The starting design is a helical minibinder of 78 residues, and its target is a bacterial DUF4291 domain-containing protein.

Target sequence: MQRQILAAYDSEGIYVYQAFKPSIAEEALRKGTFGKGFNMERMTWIKPSFGWMLYRSGYATKHRQESILKIKLTHEGFQEILKQAIPTSFDRDIFASERDWKRSLDKSEVRYQWDPDRDLSLRRLEHRALQLGIRGSVVQSYANNWIIKVEEVTQLARDIQNAIKNKSKEMPQTPEEKVLQVSKDIEKFLRITHENSLNRY

Starting binder sequence: QPDYSAMSAEELMAELEELMQEFSEFFRRYGNDSSPPSVKVYEEIELVLFQIWNALIERGYDDDDAEELFDAAFDLLQ

Predicted complex (target, then binder):
Amino acid sequence: MQRQILAAYDSEGIYVYQAFKPSIAEEALRKGTFGKGFNMERMTWIKPSFGWMLYRSGYATKHRQESILKIKLTHEGFQEILKQAIPTSFDRDIFASERDWKRSLDKSEVRYQWDPDRDLSLRRLEHRALQLGIRGSVVQSYANNWIIKVEEVTQLARDIQNAIKNKSKEMPQTPEEKVLQVSKDIEKFLRITHENSLNRY
Amino acid sequence: QPDYSAMSAEELMAELEELMQEFSEFFRRYGNDSSPPSVKVYEEIELVLFQIWNALIERGYDDDDAEELFDAAFDLLQ
């Protein structure tokens, strides 16, 4: 399976998704970043893939995932997250030993995970979706320095679910996702693959 | 910690089911005004789940039953 960062982005920044209970999301929408109710002490996961976010949240129906936020980050902030990311499993192509991996994992404030990506019907795709777990000073920088804007896409998620249930011939418009190009060092460390079937943007 | 890379798909699923019981019981103890689990405990549980899941994915054993069980496991962390 291919590992490429597919995301919605422009010259200003890159979008990631998170799902929360409504009280956390409402505060973030009001403030333009996370505030009351958000736990800065726990690792939080950001997801460039909208289809994966739909899957994980059950179209915004799961407990404590009833609101989906679409969050635009500075490119610099996203690159800083990627530079610190350690895989959630030992990778012998990156680390000399499990001990070295565990030591790096314990020191890092960023983890990465590759999961099977999902289409709007939550069917498995042939490529992977990236998740990034951030904690500590990285989540503080995320919330205080790197968020450009916060939008809610909860109703979009539910409209998609309804369109699929009703076999509607028209699907709601969704963000276009394309390959995000990153440095050679980041490509190596995230185990990004270079297959001809996906564009490199 | 077990060597998940050396386990069969059936062994990994059995391990997950056992851990699900342990995690459910653990979180039940902290379900209201009790002190919540430490941040480290959440991170350790999450890491174990990812390692088992990744081992199943690499074996091509990521069918609907496995996904349903992992979704339930990750939901415990919400």

The binder rests on its second and third helices. On helix 2, F50 packs against the target's W45, T88 and Q113, while E46, W53 and N54 form hydrogen bonds nearby. On helix 3, E67 pairs with the target's R118 and R124, and D75 with its R56 and K62. All structures and binding outcomes described here are computed, not measured in an experiment.

What happens when the starting design takes the mutations E46Q and I57F?

Predicted binding is weaker. Q46 keeps the glutamate's hydrogen bond and packing with the target's W45, and the larger F57 reaches beyond the target's P116 to R124 and R128. Elsewhere, the binder's V39 loses its packing and N54 its hydrogen bond to the target's T88, which may outweigh that extra reach.

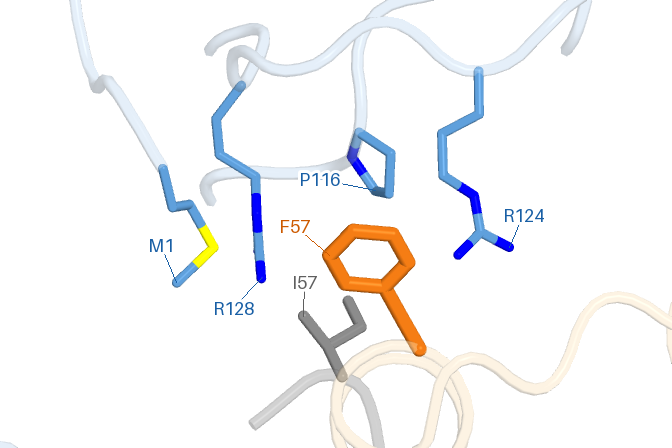
I57F by the target's M1, P116, R124 and R128, with the old side chain gray, the new one orange and target residues blue. The close-ups each come from a single predicted structure, whose polar contacts are dashed; the text goes by what most predictions agree on, which may be fewer bonds.

How does the starting design fare with E43Q and L77D?

The pair is predicted to diminish binding sharply. Neutral Q43 gives up the salt bridge to the target's R135, and D77 only grazes the target's R42, which the leucine's backbone had hydrogen-bonded. The binder shifts and loses E67's salt bridges too, so the damage extends well beyond the mutated sites.

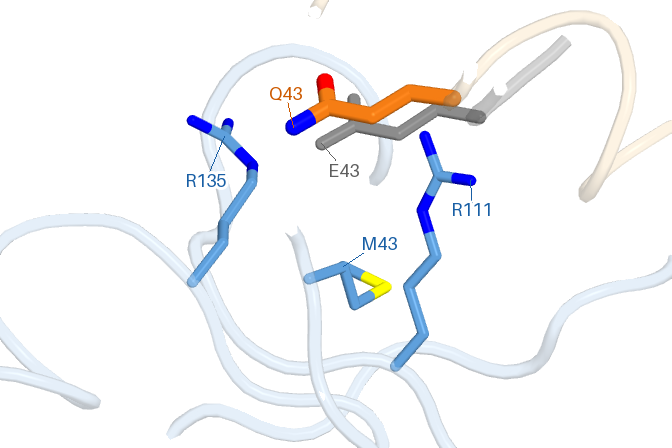
E43Q beside the target's M43, R111 and R135.

What if E43Q comes with Q51N, N54H and E67Y?

This variant's predicted binding is weaker than the starting design's. In a shifted pose, Q43 hydrogen-bonds to the target's R135 and N51 to its T88 backbone. H54 trades hydrogen bonds with the target's T88, S89 and Q113 for one with D115, and Y67 leaves the target's R118 and R124 for the area around R56. The new hydrogen bonds apparently fail to replace the old network and salt bridges.

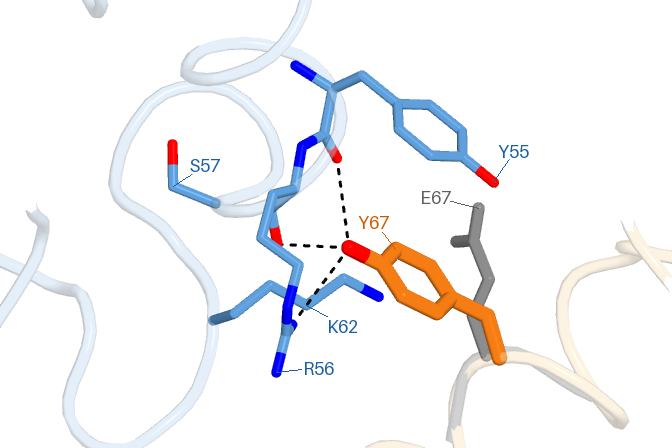
E67Y near the target's Y55, R56, S57 and K62, with the old binder laid onto the new pose.

What do S34D, L47E, D62E and E67D do together?

They are predicted to boost binding, and this variant becomes the current lead. On helix 2, L47 packed against the target's T88 and L105; E47 keeps the L105 contact and adds a salt bridge to K102, despite the acidic D106 nearby. The shorter D67 retains its salt bridges, E62 packs on the target's R124 in place of a backbone hydrogen bond, and loop position 34 still makes no steady contact. The new charge pair is a plausible source of the gain, though no mutation is tested alone.

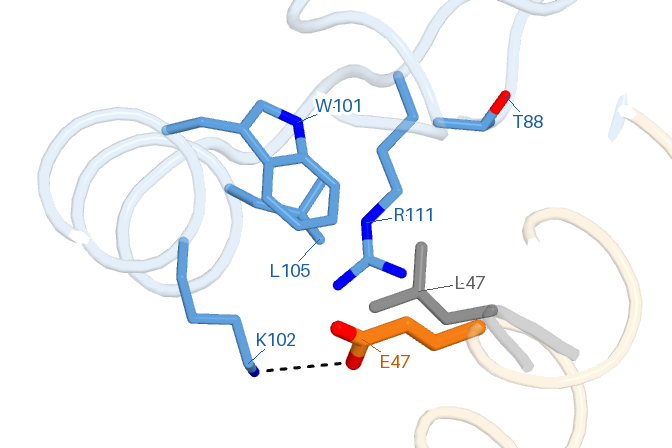
L47E among the target's T88, W101, K102, L105 and R111.

How does the current lead respond to V39T, Y42F, Q51H and D67P?

Predicted binding is far weaker, with no reliable placement on the target. In the lead, V39 and Y42 pack against the target's R42, and Q51 against its S89 and W101. Proline cannot make D67's salt bridges and may distort helix 3, but that explanation is only an inference.

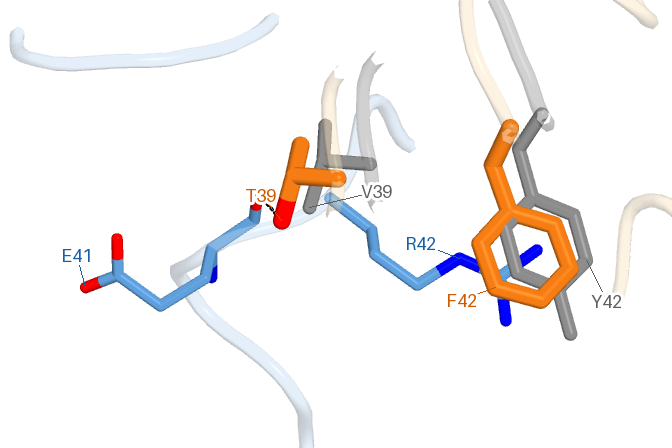
V39T and Y42F by the target's E41 and R42.

What comes of E46L, E62Q, D71N and F74V?

Binding is predicted to be much weaker than the lead's. Leucine cannot make E46's hydrogen bond to the target's W45 and loses steady contact altogether. N71 keeps a hydrogen bond to the target's Y55 but has no salt bridge to R56. Q62 still packs on the target's R124, and V74 now packs on R56. Losing the W45 contact is one likely cost.

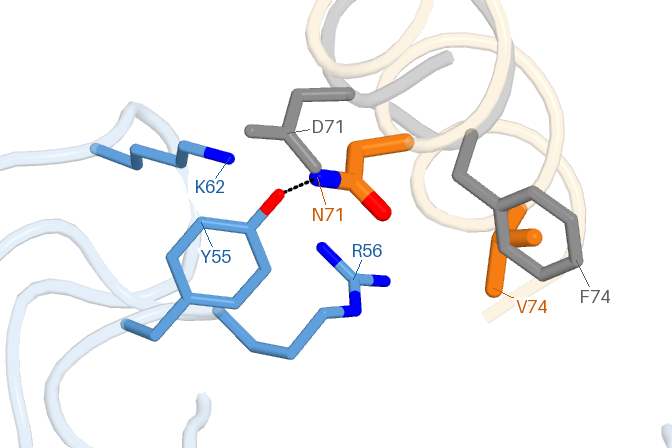
D71N and F74V near the target's Y55, R56 and K62.

What is the effect of D71E and D75W on helix 3?

They are predicted to diminish binding greatly. The longer E71 leaves the target's Y55 and R56 to pair with K62. W75 packs on the target's H63, giving up the aspartate's salt bridges to R56 and K62 and its hydrogen bond to Q65. This basic patch seems to suit short polar side chains better.

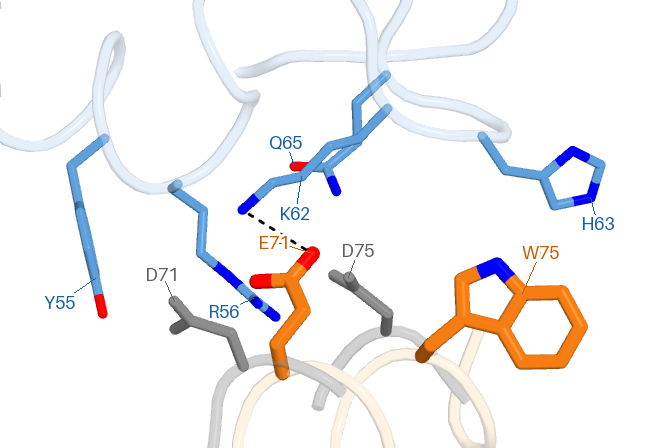
D71E and D75W by the target's Y55, R56, K62, H63 and Q65.

How about Y42W, N54F, F74L and L77D?

Predicted binding falls far below the lead's, and the pose is uncertain. In the lead, Y42 and L77 contact the target's R42, while F74 only brushes R56. Phenylalanine cannot reproduce N54's hydrogen bonds to the target's T88, S89 and Q113, a plausible but unproven cause.

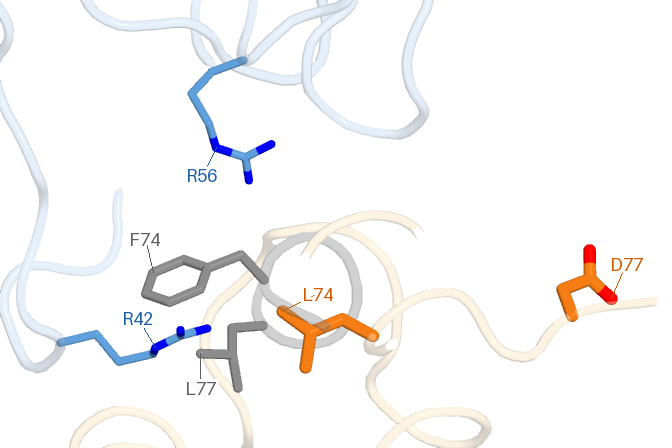
L77D and F74L near the target's R42 and R56, with the variant laid onto the earlier design's pose.

Where do E46D and W53Y take the design?

Its predicted binding becomes much weaker, and no dependable pose emerges. Both mutations keep the general chemistry but change the shape. The lead's hydrogen bonds, from E46 to the target's W45 and from W53 to its D115, may depend on exact reach.

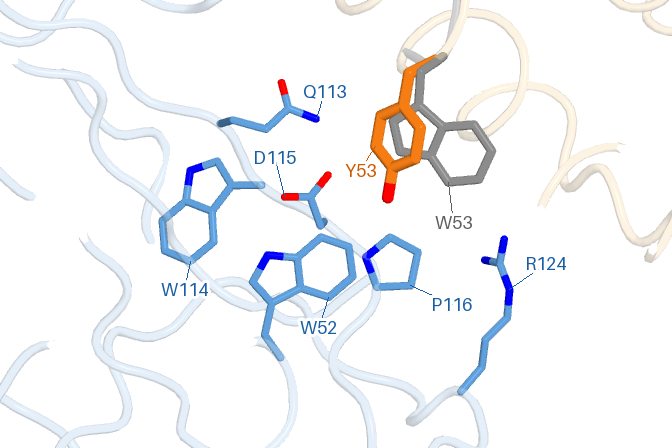
W53Y by the target's W52, Q113, W114, D115, P116 and R124, with the variant laid onto the earlier design's pose.

What follows from I57Y and Y61W?

Predicted binding is essentially unchanged, and the current lead stays. Y57 exchanges packing on the target's P116 for contact with M1 and R128, including a hydrogen bond to the arginine. Loop position 61 makes no steady contact before or after. The binder's E47 gains a salt bridge and E62 loses its packing, so gains and losses may cancel.

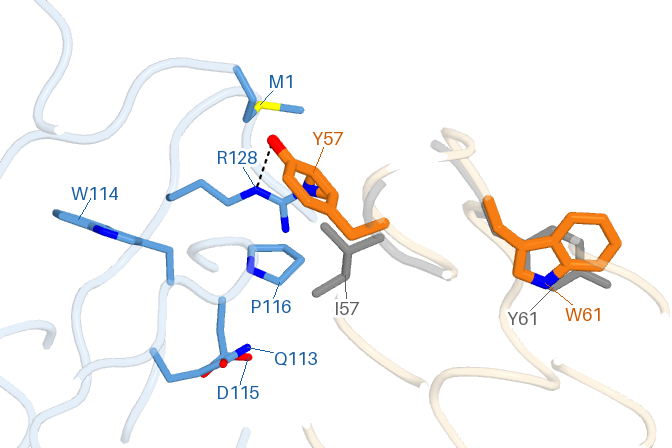
I57Y and Y61W with the target's M1, Q113, W114, D115, P116 and R128.

What happens with Y42R and D71N?

Predicted binding is stronger, making this variant the current lead. The binder's new R42 packs on the target's R42 as the tyrosine did, despite their like charges. N71 still packs on the target's Y55 and hydrogen-bonds to R56 in place of a salt bridge. The gain may come from the binder's loop, where G31, N32 and D34 now hydrogen-bond to the target's R42, R64 and N39, respectively. Which mutation brings this about is unclear.

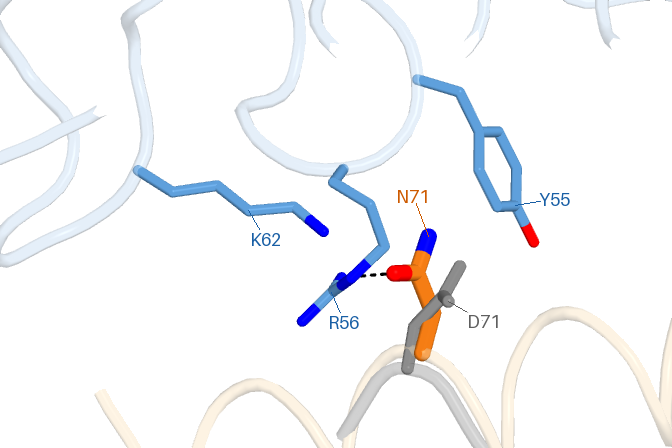
D71N beside the target's Y55, R56 and K62.

How does this lead fare with D34F, R42L, E47K and D67A?

The set is predicted to diminish binding severely, leaving no trustworthy pose. It removes the acids that pair with the target's R42 (from D34), K102 and R111 (from E47), and R118 and R124 (from D67). K47 would also face positive charges, and leucine replaces the arginine that packed on the target's R42. Lost charge pairing is a likely explanation.

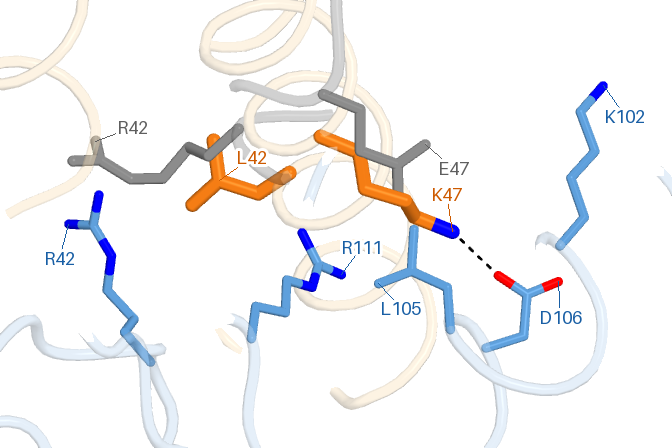
E47K and R42L with the target's R42, K102, L105, D106 and R111.

What do N71A and F74H bring?

They bring much weaker predicted binding. A71 loses the asparagine's packing on the target's Y55 and its hydrogen bond to R56. H74 hydrogen-bonds to the target's W45 and R56, where phenylalanine made little contact, yet the binder's N32 and E62 lose their contacts. Added hydrogen bonds need not mean a better overall fit.

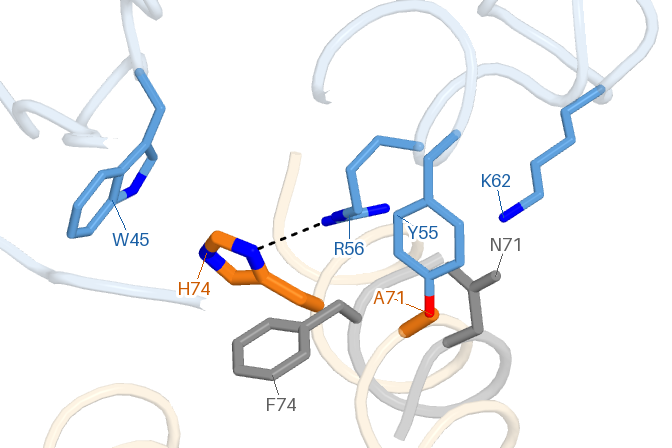
N71A and F74H near the target's W45, Y55, R56 and K62.

What about G31D, D34H, R42K and N71M?

Binding is predicted to be far weaker, and the binder's position is in doubt. In the lead, G31, D34 and R42 all engage the target's R42. Replacing the flexible glycine and the acid could unsettle that loop, while methionine lacks the amide with which N71 bonds to the target's R56.

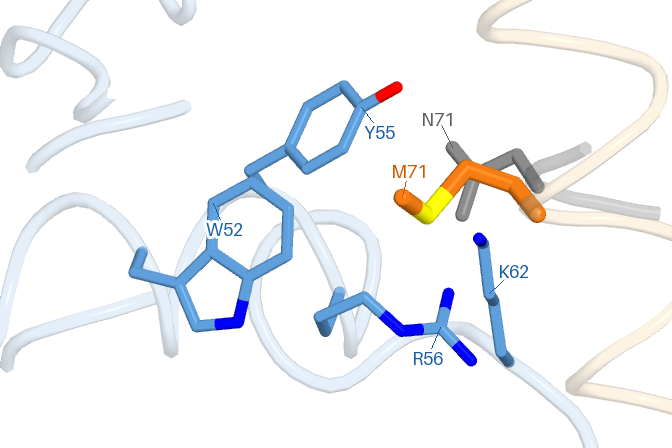
N71M by the target's W52, Y55, R56 and K62, with the variant laid onto the earlier design's pose.

How does a variant with N32E, R42L, E46L and Q78M compare?

Its predicted binding is much weaker than the lead's. The binder shifts, and none of the new residues holds a steady contact. Gone are the hydrogen bonds from N32 and Q78 to the target's R64, the packing on its R42, and E46's hold on its W45. The binder's G31 and D34 also let go, suggesting that these contacts support one another.

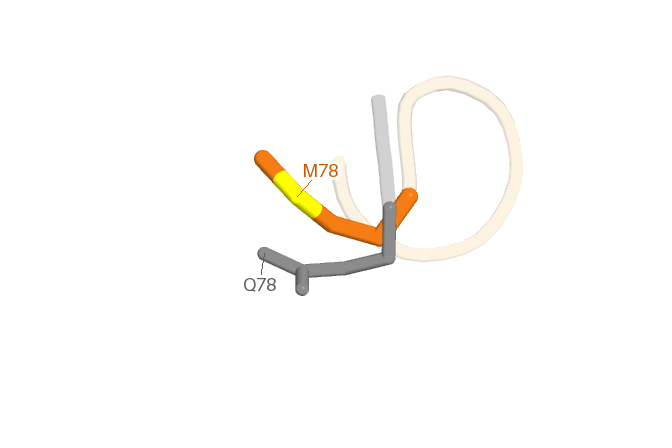
Q78M, with the old binder laid onto the new pose and no target residue close enough to draw.

Which design comes out best overall?

It carries S34D, Y42R, L47E, D62E, E67D and D71N. Its predicted binding is stronger than the starting design's, and its interface is modelled with confidence.

Final binder sequence: QPDYSAMSAEELMAELEELMQEFSEFFRRYGNDDSPPSVKVREEIEEVLFQIWNALIERGYEDDDADELFNAAFDLLQ

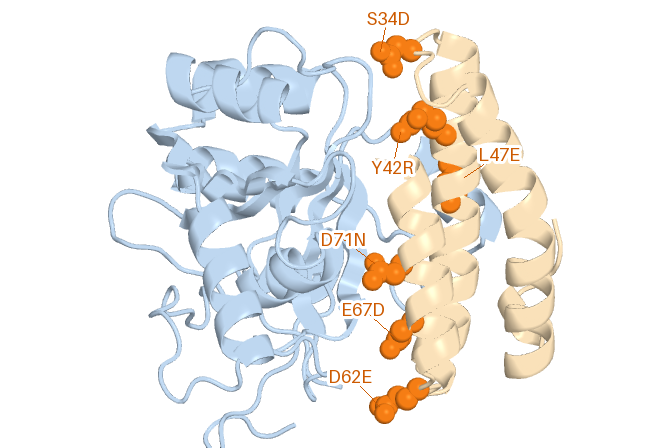
The final complex, with the target pale blue, the binder pale orange and side chains that differ from the start as orange spheres.

What does this target want from a binder?

The predictions favor acids facing its basic residues: the binder's D34 at the target's R42, E43 at R135, E47 at K102 and R111, D67 at R118 and R124, and D75 at R56 and K62. At the center, they favor the binder's aromatic F50, which no variant changes, flanked by the hydrogen-bonding E46, W53 and N54. Binder position 71 suits a short polar residue, asparagine or aspartate, and the best design pairs N71 with arginine at 42 and an engaged loop at G31 and N32.

The predictions disfavor removing those acids, putting leucine or aspartate at binder position 46, adding bulky rings at 54 or 75, and placing proline in helix 3. Every variant combines mutations, so these preferences for single positions remain inferences.